# An antibody Fv against the helical face of a DUF3168 domain-containing protein

The binder, an antibody Fv, covers a mostly helical surface of a DUF3168 domain-containing protein. The patch runs from the target's N-terminus along its first helix into the following loop, and takes in a neighboring segment from later in the chain. It is polar near the N-terminus and rich in alanine, proline and glycine farther along.

Target sequence: MTIQSEVRAPLATALAGVTASVYQSPPETIIAPACVIVSDSPYMESTLINGAVTKVKINFIISAVVAYNNNAGALDGLEQLCIQILGAMPAGYVVGVVERPTIMNVGTGSFLMSDISVSTYYTQENN

Starting design: VH: QVQLQESGPGLVKPSETLSLTCTVSGFSVSKNYWHWVRQAPGKGLEWLGVIFPNGLTLYNTPFTSRLTISVDTSKNQFSLKLSSVTAADTAVYYCARADITYFLHWGQGTLVTVSS VL: EIVLTQSPDFQSVTPKEKVTITCRASQSIYDNVHWYQQKPDQSPKLLIKHVSTLLSGIPSRFSGSGSGTDFTLTINSLEAEDAATYYCQQSSELPWTFGQGTKLEIK

In silico complex, binder last:
């Protein structure tokens, strides 16, 4: 078992139910609407370490991204995507805040985005 | 304990719609990942699609235009409709619950034969 | 889509022998591989998740290994009840896919 298979892949699978492209890391080219999973800072926090068990809290940012074309429709689209992401979070996740929308320019494209803080726990038995 | 049971007609005529229901006990249908998987006689397993807890669906590419998966929360059931069937759709159909990424609970399977 | 190729397709084995089944992915799937057993006229049953984690109630003679593109299911001392078809499944990306299956028979 690994963090990739127990945490990251299940999170990406759960988020595949939203009406957006899901990226497990920032892509070179974003196709909006998009849902981008990014490691947060701090990424991991130790909560229990002993001879038998290692337990960490793992922190992610989920970036909700929509195309921005200078109209109120972009904000409505972003809000709908954020609600979908919140509703798609698997059991065992703690959802923090949804940050203020900001404009992001990538190449020739403009996007409206919000960051959503989420976290979960990962436990591994030590040998 | 979780139980899944498929039900529906065992024989469907070509060009018609295959319709199956999975009855769920032990879990709420509205809070889980429900899948359909099929197995043609003597062949392997083929994933058809999923309905997510938020009610949205995702279908395997060959079935995008023909497949509908839906949920009936009042009966704790979810269902499959596959339109415009041909003999190639003859298979045992399984409903399954995933623990997000792997299939933990399976129905008993029901054979559907597409024949004139 | 990710193709999983199992080997062998079929194997006739004597009880108490060691059996090895392989699953090869067309691209890296990390450790997102799960193994199922299907006996005749029955639904599949999950044996192993994430390459090597046995489900509760699965005999310890079953084990799994591998990473990346090459994975192995091992039955260390085959029992008569292990006659079945075995499938690998990947969950690295949708659509999910299964291997074509490996049928084991008792000789």
């Amino acid at each position: 078992m690994t963090i990739q298979s127990e945490v990251r892949a299940p999170l990406a699978t759960a988020l595949a139910g939203v009406t957006a492209s899901v990226y497990q890391s920032p892509p070179e080219t974003i196709i909006a609407p998009a849902c981008v999973i990014v490691s947060d800072s701090p990424y991991m926090e130790s909560t229990l370490i002993n001879g038998a068990v290692t337990k960490v809290k793992i922190n992610f940012i989920i970036s909700a991204v929509v195309a921005y074309n200078n109209n109120a429709g972009a904000l409505d689209g972003l809000e709908q995507l954020c609600i979908q992401i919140l509703g798609a979070m698997p059991a065992g996740y703690v959802v923090g805040v949804v940050e203020r929308p900001t404009i992001m320019n990538v190449g020739t494209g403009s996007f409206l985005m919000s960051d959503i803080s989420v976290s979960t726990y990962y436990t591994q038995e030590n040998n | 304990q979780v139980q899944l049971q498929e039900s529906g007609p065992g024989l469907v005529k070509p060009s018609e719609t295959l319709s199956l229901t999975c009855t769920v006990s032990g879990f709420s249908v509205s809070k889980n990942y429900w899948h359909w998987v099929r197995q043609a006689p003597g062949k392997g397993l083929e994933w058809l699609g999923v309905i997510f807890p938020n009610g949205l669906t995702l279908y395997n590419t060959p079935f995008t235009s023909r497949l509908t998966i839906s949920v009936d929360t009042s009966k704790n059931q979810f269902s499959l409709k596959l339109s415009s069937v041909t003999a190639a759709d003859t298979a045992v159909y399984y409903c399954a619950r995933a623990d997000i990424t792997y299939f933990l609970h399976w129905g008993q399977g029901t054979l559907v034969t597409v024949s004139s | 889509e990710i193709v999983l190729t199992q080997s062998p397709d079929f194997q006739s084995v004597t009880p108490k022998e060691k059996v090895t089944i392989t699953c090869r992915a067309s691209q890296s799937i990390y450790d997102n591989v799960h193994w199922y057993q299907q006996k005749p006229d029955q639904s599949p049953k999950l044996l192993i998740k994430h390459v090597s984690t046995l489900l509760s109630g699965i005999p310890s003679r079953f084990s799994g290994s591998g990473s990346g593109t090459d994975f192995t299911l091992t039955i260390n001392s085959l029992e008569a009840e292990d006659a079945a078809t075995y499938y690998c499944q990947q969950s690295s990306e949708l659509p999910w896919t299964f291997g074509q299956g490996t049928k084991l028979e008792i000789k």

Every structure and every effect on binding described here comes from a computational model's assessment of the interface, and none is measured. Binder residues carry H: for the heavy chain or L: for the light chain, and target residues have no prefix. Numbering is sequential along each chain and follows no antibody scheme.

In the starting design, L:Y30, L:D31, L:N32 and L:H50 meet the polar stretch of T2, Q4, S5 and E6. H:I100 and H:T101 lie over P10 and T13, with L:W96 also beside T13. H:Y33, H:F52, H:N54 and H:L56 cover the far end of the helix and the start of the loop, from A14 to V18.

## CDR-H2 and CDR-H3 on the helical face

Design 1 introduces H:N54->L in CDR-H2 and is expected to be a stronger binder than the start. The asparagine makes a hydrogen bond to the backbone of G17. Leucine gives that up and rests against Q84, G87 and A88 on a neighboring helix. Glycine and alanine leave an open surface that a nonpolar side chain can approach closely, and covering it is probably worth more than the lost bond. The mutation is carried forward.

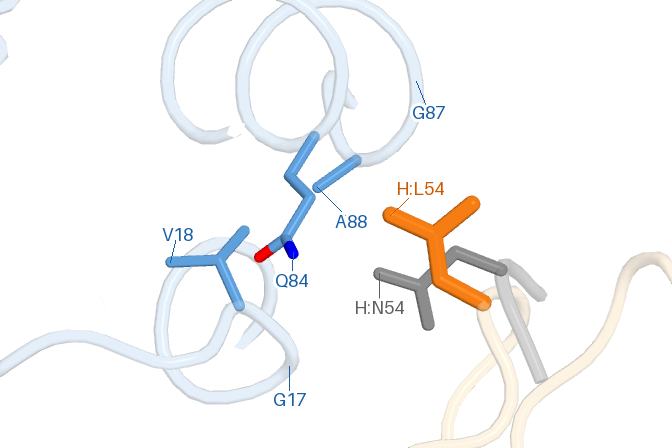
H:N54->L near G17, Q84, G87 and A88, with the old side chain in gray, the new one in orange and target residues in blue. Here and below, any dashes link polar atoms that lie close in one sampled model; a bond that most other predictions lack is treated as absent in the text.

Design 2 adds H:I100->F in CDR-H3, which is computed to be strongly unfavorable relative to the best design so far. Isoleucine bridges P10 and T13 on the first helix and P90 in a loop. With phenylalanine, the model cannot place the binder reliably, so there are no new contacts to interpret. A rigid ring may be too large for the space between the prolines. H:I100 stays.

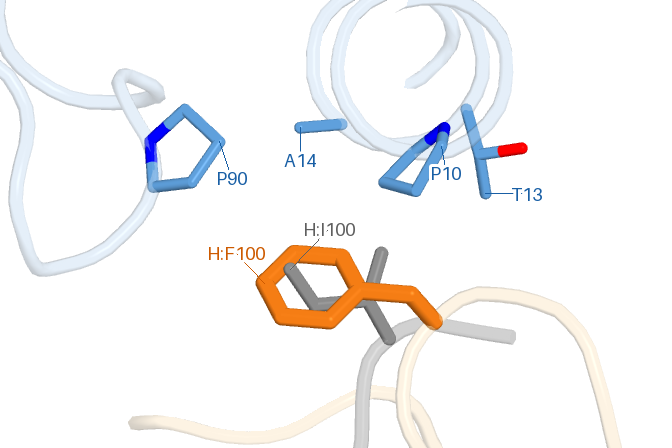
H:I100->F beside target residues P10, T13, A14 and P90.

Design 3 makes the adjacent mutation H:T101->E, and a much weaker binder is expected. Threonine sits against P10 and T13, whereas the glutamate variant has no trustworthy modelled arrangement. A likely cause is that a longer, charged side chain must shed water here without finding a positive partner on this part of the helix. The threonine is retained.

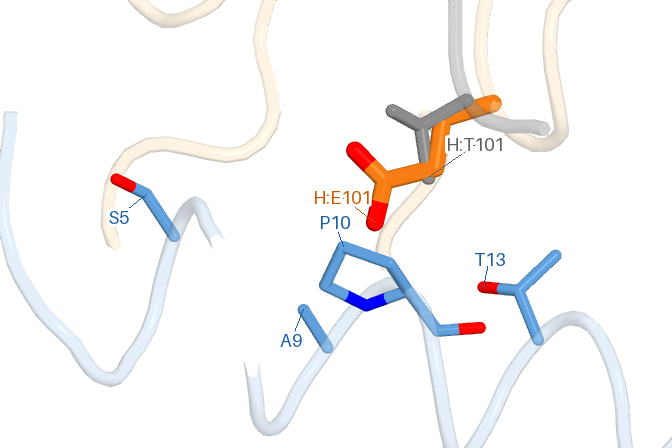
H:T101->E with target residues S5, A9, P10 and T13.

In design 4, the CDR-H2 mutation H:F52->Y is computed to be highly unfavorable. In the best design so far, the phenylalanine ring lies on A16 and G17 at the end of the helix. Tyrosine adds only a hydroxyl, yet the binding geometry becomes uncertain. This suggests a close fit with little allowance for extra size or polarity, and the mutation is dropped.

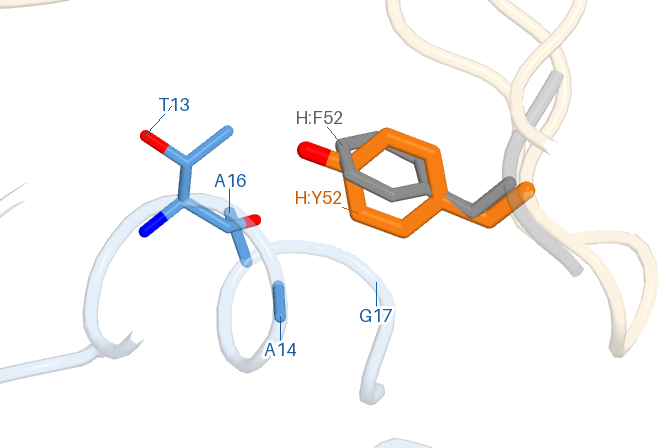
H:F52->Y laid onto the earlier design's pose, near target residues T13, A14, A16 and G17.

Design 5 carries H:L56->K in the same loop, a mutation computed to be favorable. At this stage leucine touches only G17. Lysine keeps that contact and adds hydrogen bonds to the backbone of A16 and V18. Carbonyl groups at the C-terminal end of a helix often lack partners, so an amine on a flexible chain plausibly suits this spot. With H:L54 and H:K56 together, this becomes the best design so far.

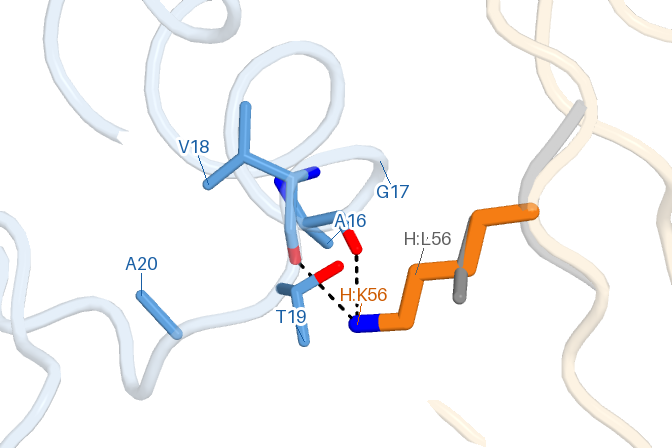
H:L56->K alongside the target stretch from A16 to A20.

## The light-chain loops and the base of CDR-H3

With L:D31->E in CDR-L1, design 6 is expected to bind more strongly than design 5. The aspartate forms hydrogen bonds with T2 and S5 in the starting model, but in the best design so far it only grazes M1, T2 and S5. Glutamate makes a hydrogen bond to the backbone of M1 and leans on T2. Since the charge is unchanged, the gain probably comes from the longer reach toward the N-terminus. L:E31 joins the two heavy-chain mutations in the best design so far.

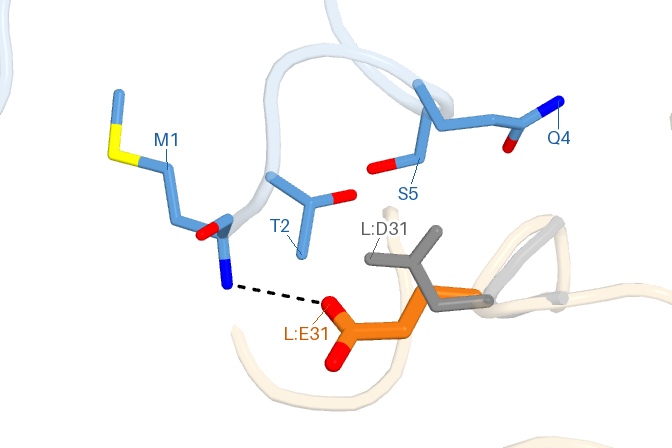
L:D31->E next to target residues M1, T2, Q4 and S5.

Design 7 tries L:W96->F in CDR-L3, and predicted binding is essentially unchanged. The tryptophan has only a glancing contact with T13 in the best design so far, and the same holds for phenylalanine. Neither ring seems to contribute much directly to the interface. Tryptophan remains.

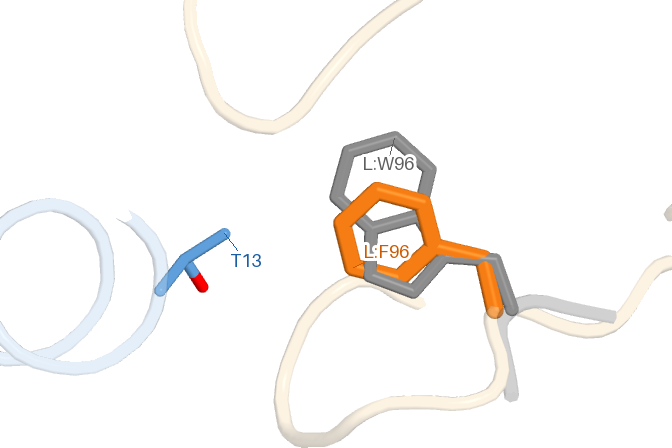
L:W96->F and target residue T13.

The mutation in design 8, H:L104->D at the base of CDR-H3, is computed to be neutral. Neither leucine nor aspartate is in consistent contact with the target. That presumably explains why an acid is tolerated here but not at H:101, which lies directly on the helix. The mutation is not kept.

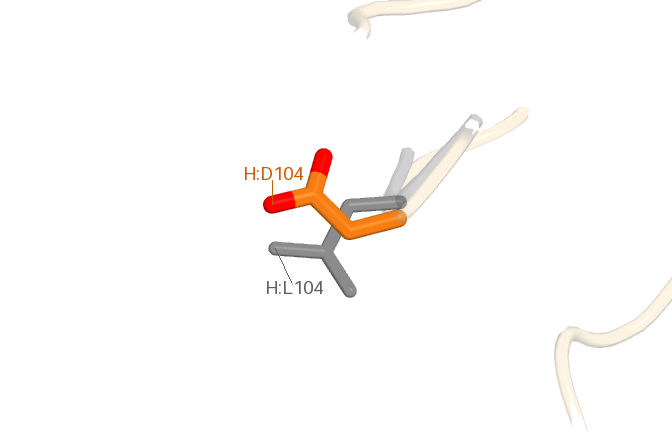
H:L104->D, with no target residue near enough to be drawn.

Design 9, with L:V51->A in CDR-L2, is expected to bind about as well as the best design so far. The neighboring L:H50 engages S5 and E6, but L:51 has no lasting contact with the target as either valine or alanine. Shortening it appears to remove nothing the interface uses, and valine stays.

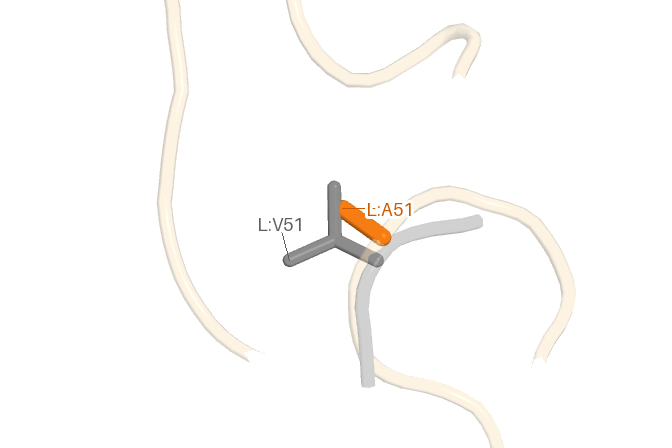
L:V51->A, shown without target residues because none lies close by.

## Heavy-chain contacts from P10 to V18

In design 10, H:I100->G is computed to be very unfavorable. Glycine removes the side chain that spans P10, T13 and P90, and the model no longer settles on a dependable complex. Added loop flexibility may also contribute. Taken with the phenylalanine result, this points to a site that needs filling by a side chain of about isoleucine's size and shape. Isoleucine is kept.

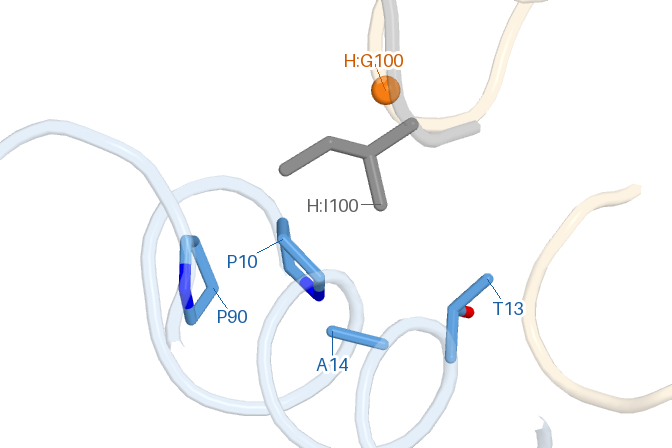
H:I100->G among target residues P10, T13, A14 and P90.

Design 11 makes H:K56->A and is expected to be a weaker binder than the best design so far. Alanine still touches G17, but the hydrogen bonds to the backbone of A16 and V18 disappear. Elsewhere, H:L54 loses its contact with Q84, and L:E31 loses its bond to the backbone of M1. The lysine may therefore help seat the whole Fv in addition to bonding locally, and it stays.

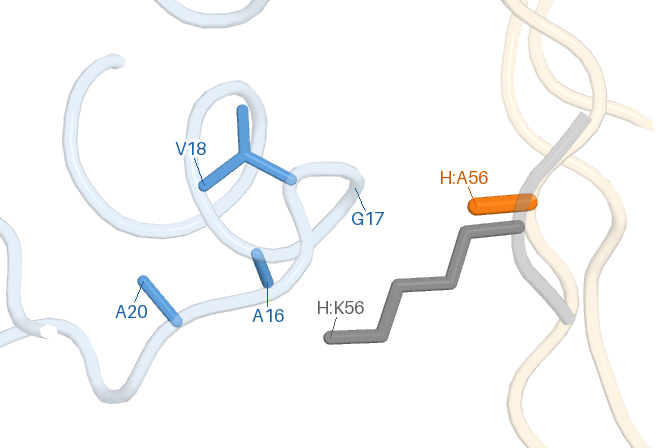
H:K56->A near target residues A16, G17, V18 and A20.

For design 12, H:F52->I, the computed effect is strongly unfavorable. Where phenylalanine covers A16 and G17, isoleucine leaves the placement of the binder unresolved. Hydrophobicity alone is apparently not enough. A flat ring can lie close to the backbone exposed at a glycine, which a branched aliphatic side chain may be unable to match. The mutation is set aside.

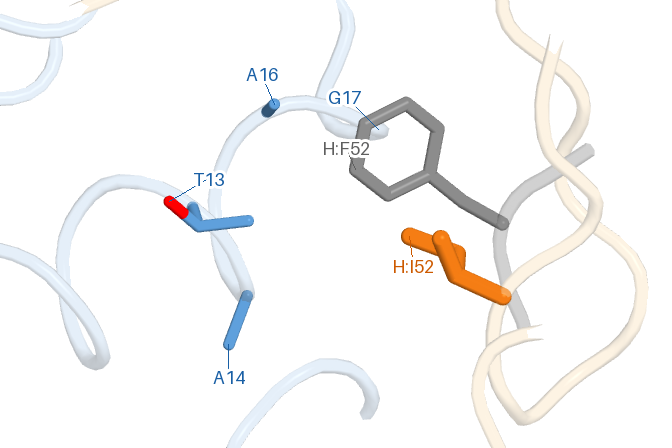
H:F52->I with target residues T13, A14, A16 and G17.

Design 13 repeats H:F52->Y, now with H:K56 and L:E31 present, and is expected to bind far more weakly than the best design so far. This time the contacts can be read. Tyrosine retains A16 and G17, also touches T13 and A14, and makes a hydrogen bond to the backbone of T13. These added contacts do not explain the loss, although the cost of taking a hydroxyl out of water is one possibility. Phenylalanine is preferred in both backgrounds and remains.

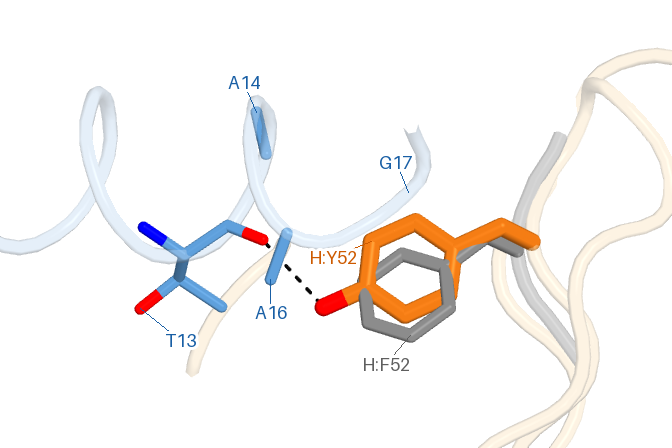
H:F52->Y beside target residues T13, A14, A16 and G17.

Design 14 introduces H:K56->Y, which is computed to be much less favorable than the best design so far. Tyrosine spreads over G17, V18, T19 and Q84 and forms a hydrogen bond with Q84, but it lacks lysine's bonds to the backbone of A16 and V18. Leucine and alanine lack them too, which suggests that those bonds, or the positive charge, matter more than the area covered. The contacts leave the size of this loss unexplained. Lysine is retained.

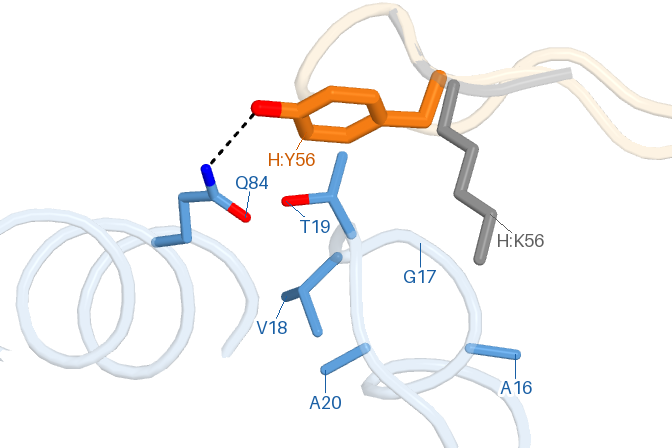
H:K56->Y with the target stretch from A16 to A20 and with Q84.

## The whole interface

The best design overall is design 6, which combines H:N54->L, H:L56->K and L:D31->E. It is expected to be a much stronger binder than the start, and its interface is modelled with confidence.

Final design: VH: QVQLQESGPGLVKPSETLSLTCTVSGFSVSKNYWHWVRQAPGKGLEWLGVIFPLGKTLYNTPFTSRLTISVDTSKNQFSLKLSSVTAADTAVYYCARADITYFLHWGQGTLVTVSS VL: EIVLTQSPDFQSVTPKEKVTITCRASQSIYENVHWYQQKPDQSPKLLIKHVSTLLSGIPSRFSGSGSGTDFTLTINSLEAEDAATYYCQQSSELPWTFGQGTKLEIK

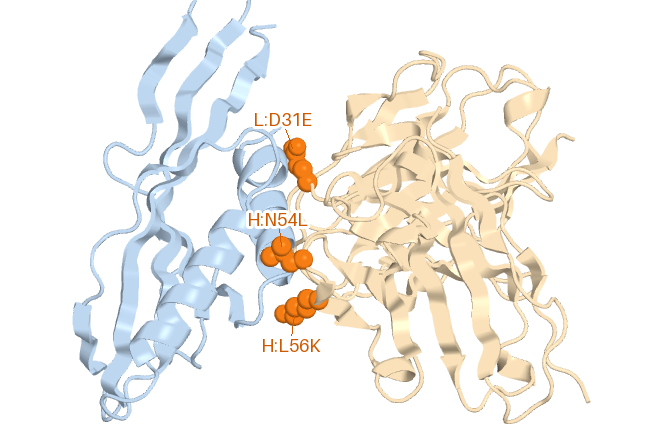
The whole final complex, with the target in pale blue, the binder in pale orange and side chains that differ from the start as orange spheres.

Along the target's first helix, the predictions favor closely fitted, uncharged side chains: isoleucine at H:100 between P10, T13 and P90, threonine at H:101 on P10 and T13, and phenylalanine at H:52 over A16 and G17. On the neighboring helix they prefer leucine to asparagine at H:54, against Q84, G87 and A88.

At either end of the first helix, they favor long, charged side chains that reach the target's backbone: lysine at H:56 for A16 and V18, and glutamate at L:31 for M1. H:Y33 on A14 and L:Y30, L:N32 and L:H50 around Q4, S5 and E6 complete the modelled interface, though no design varies them. The mutations tried at L:96, H:104 and L:51 make little computed difference.

The predictions argue against phenylalanine or glycine at H:100, glutamate at H:101, tyrosine or isoleucine at H:52, and trading the lysine at H:56 for any of the uncharged residues tried. Extra contact is a poor guide on this surface, since tyrosine at either H:52 or H:56 touches more of the target and is still expected to give a much weaker binder.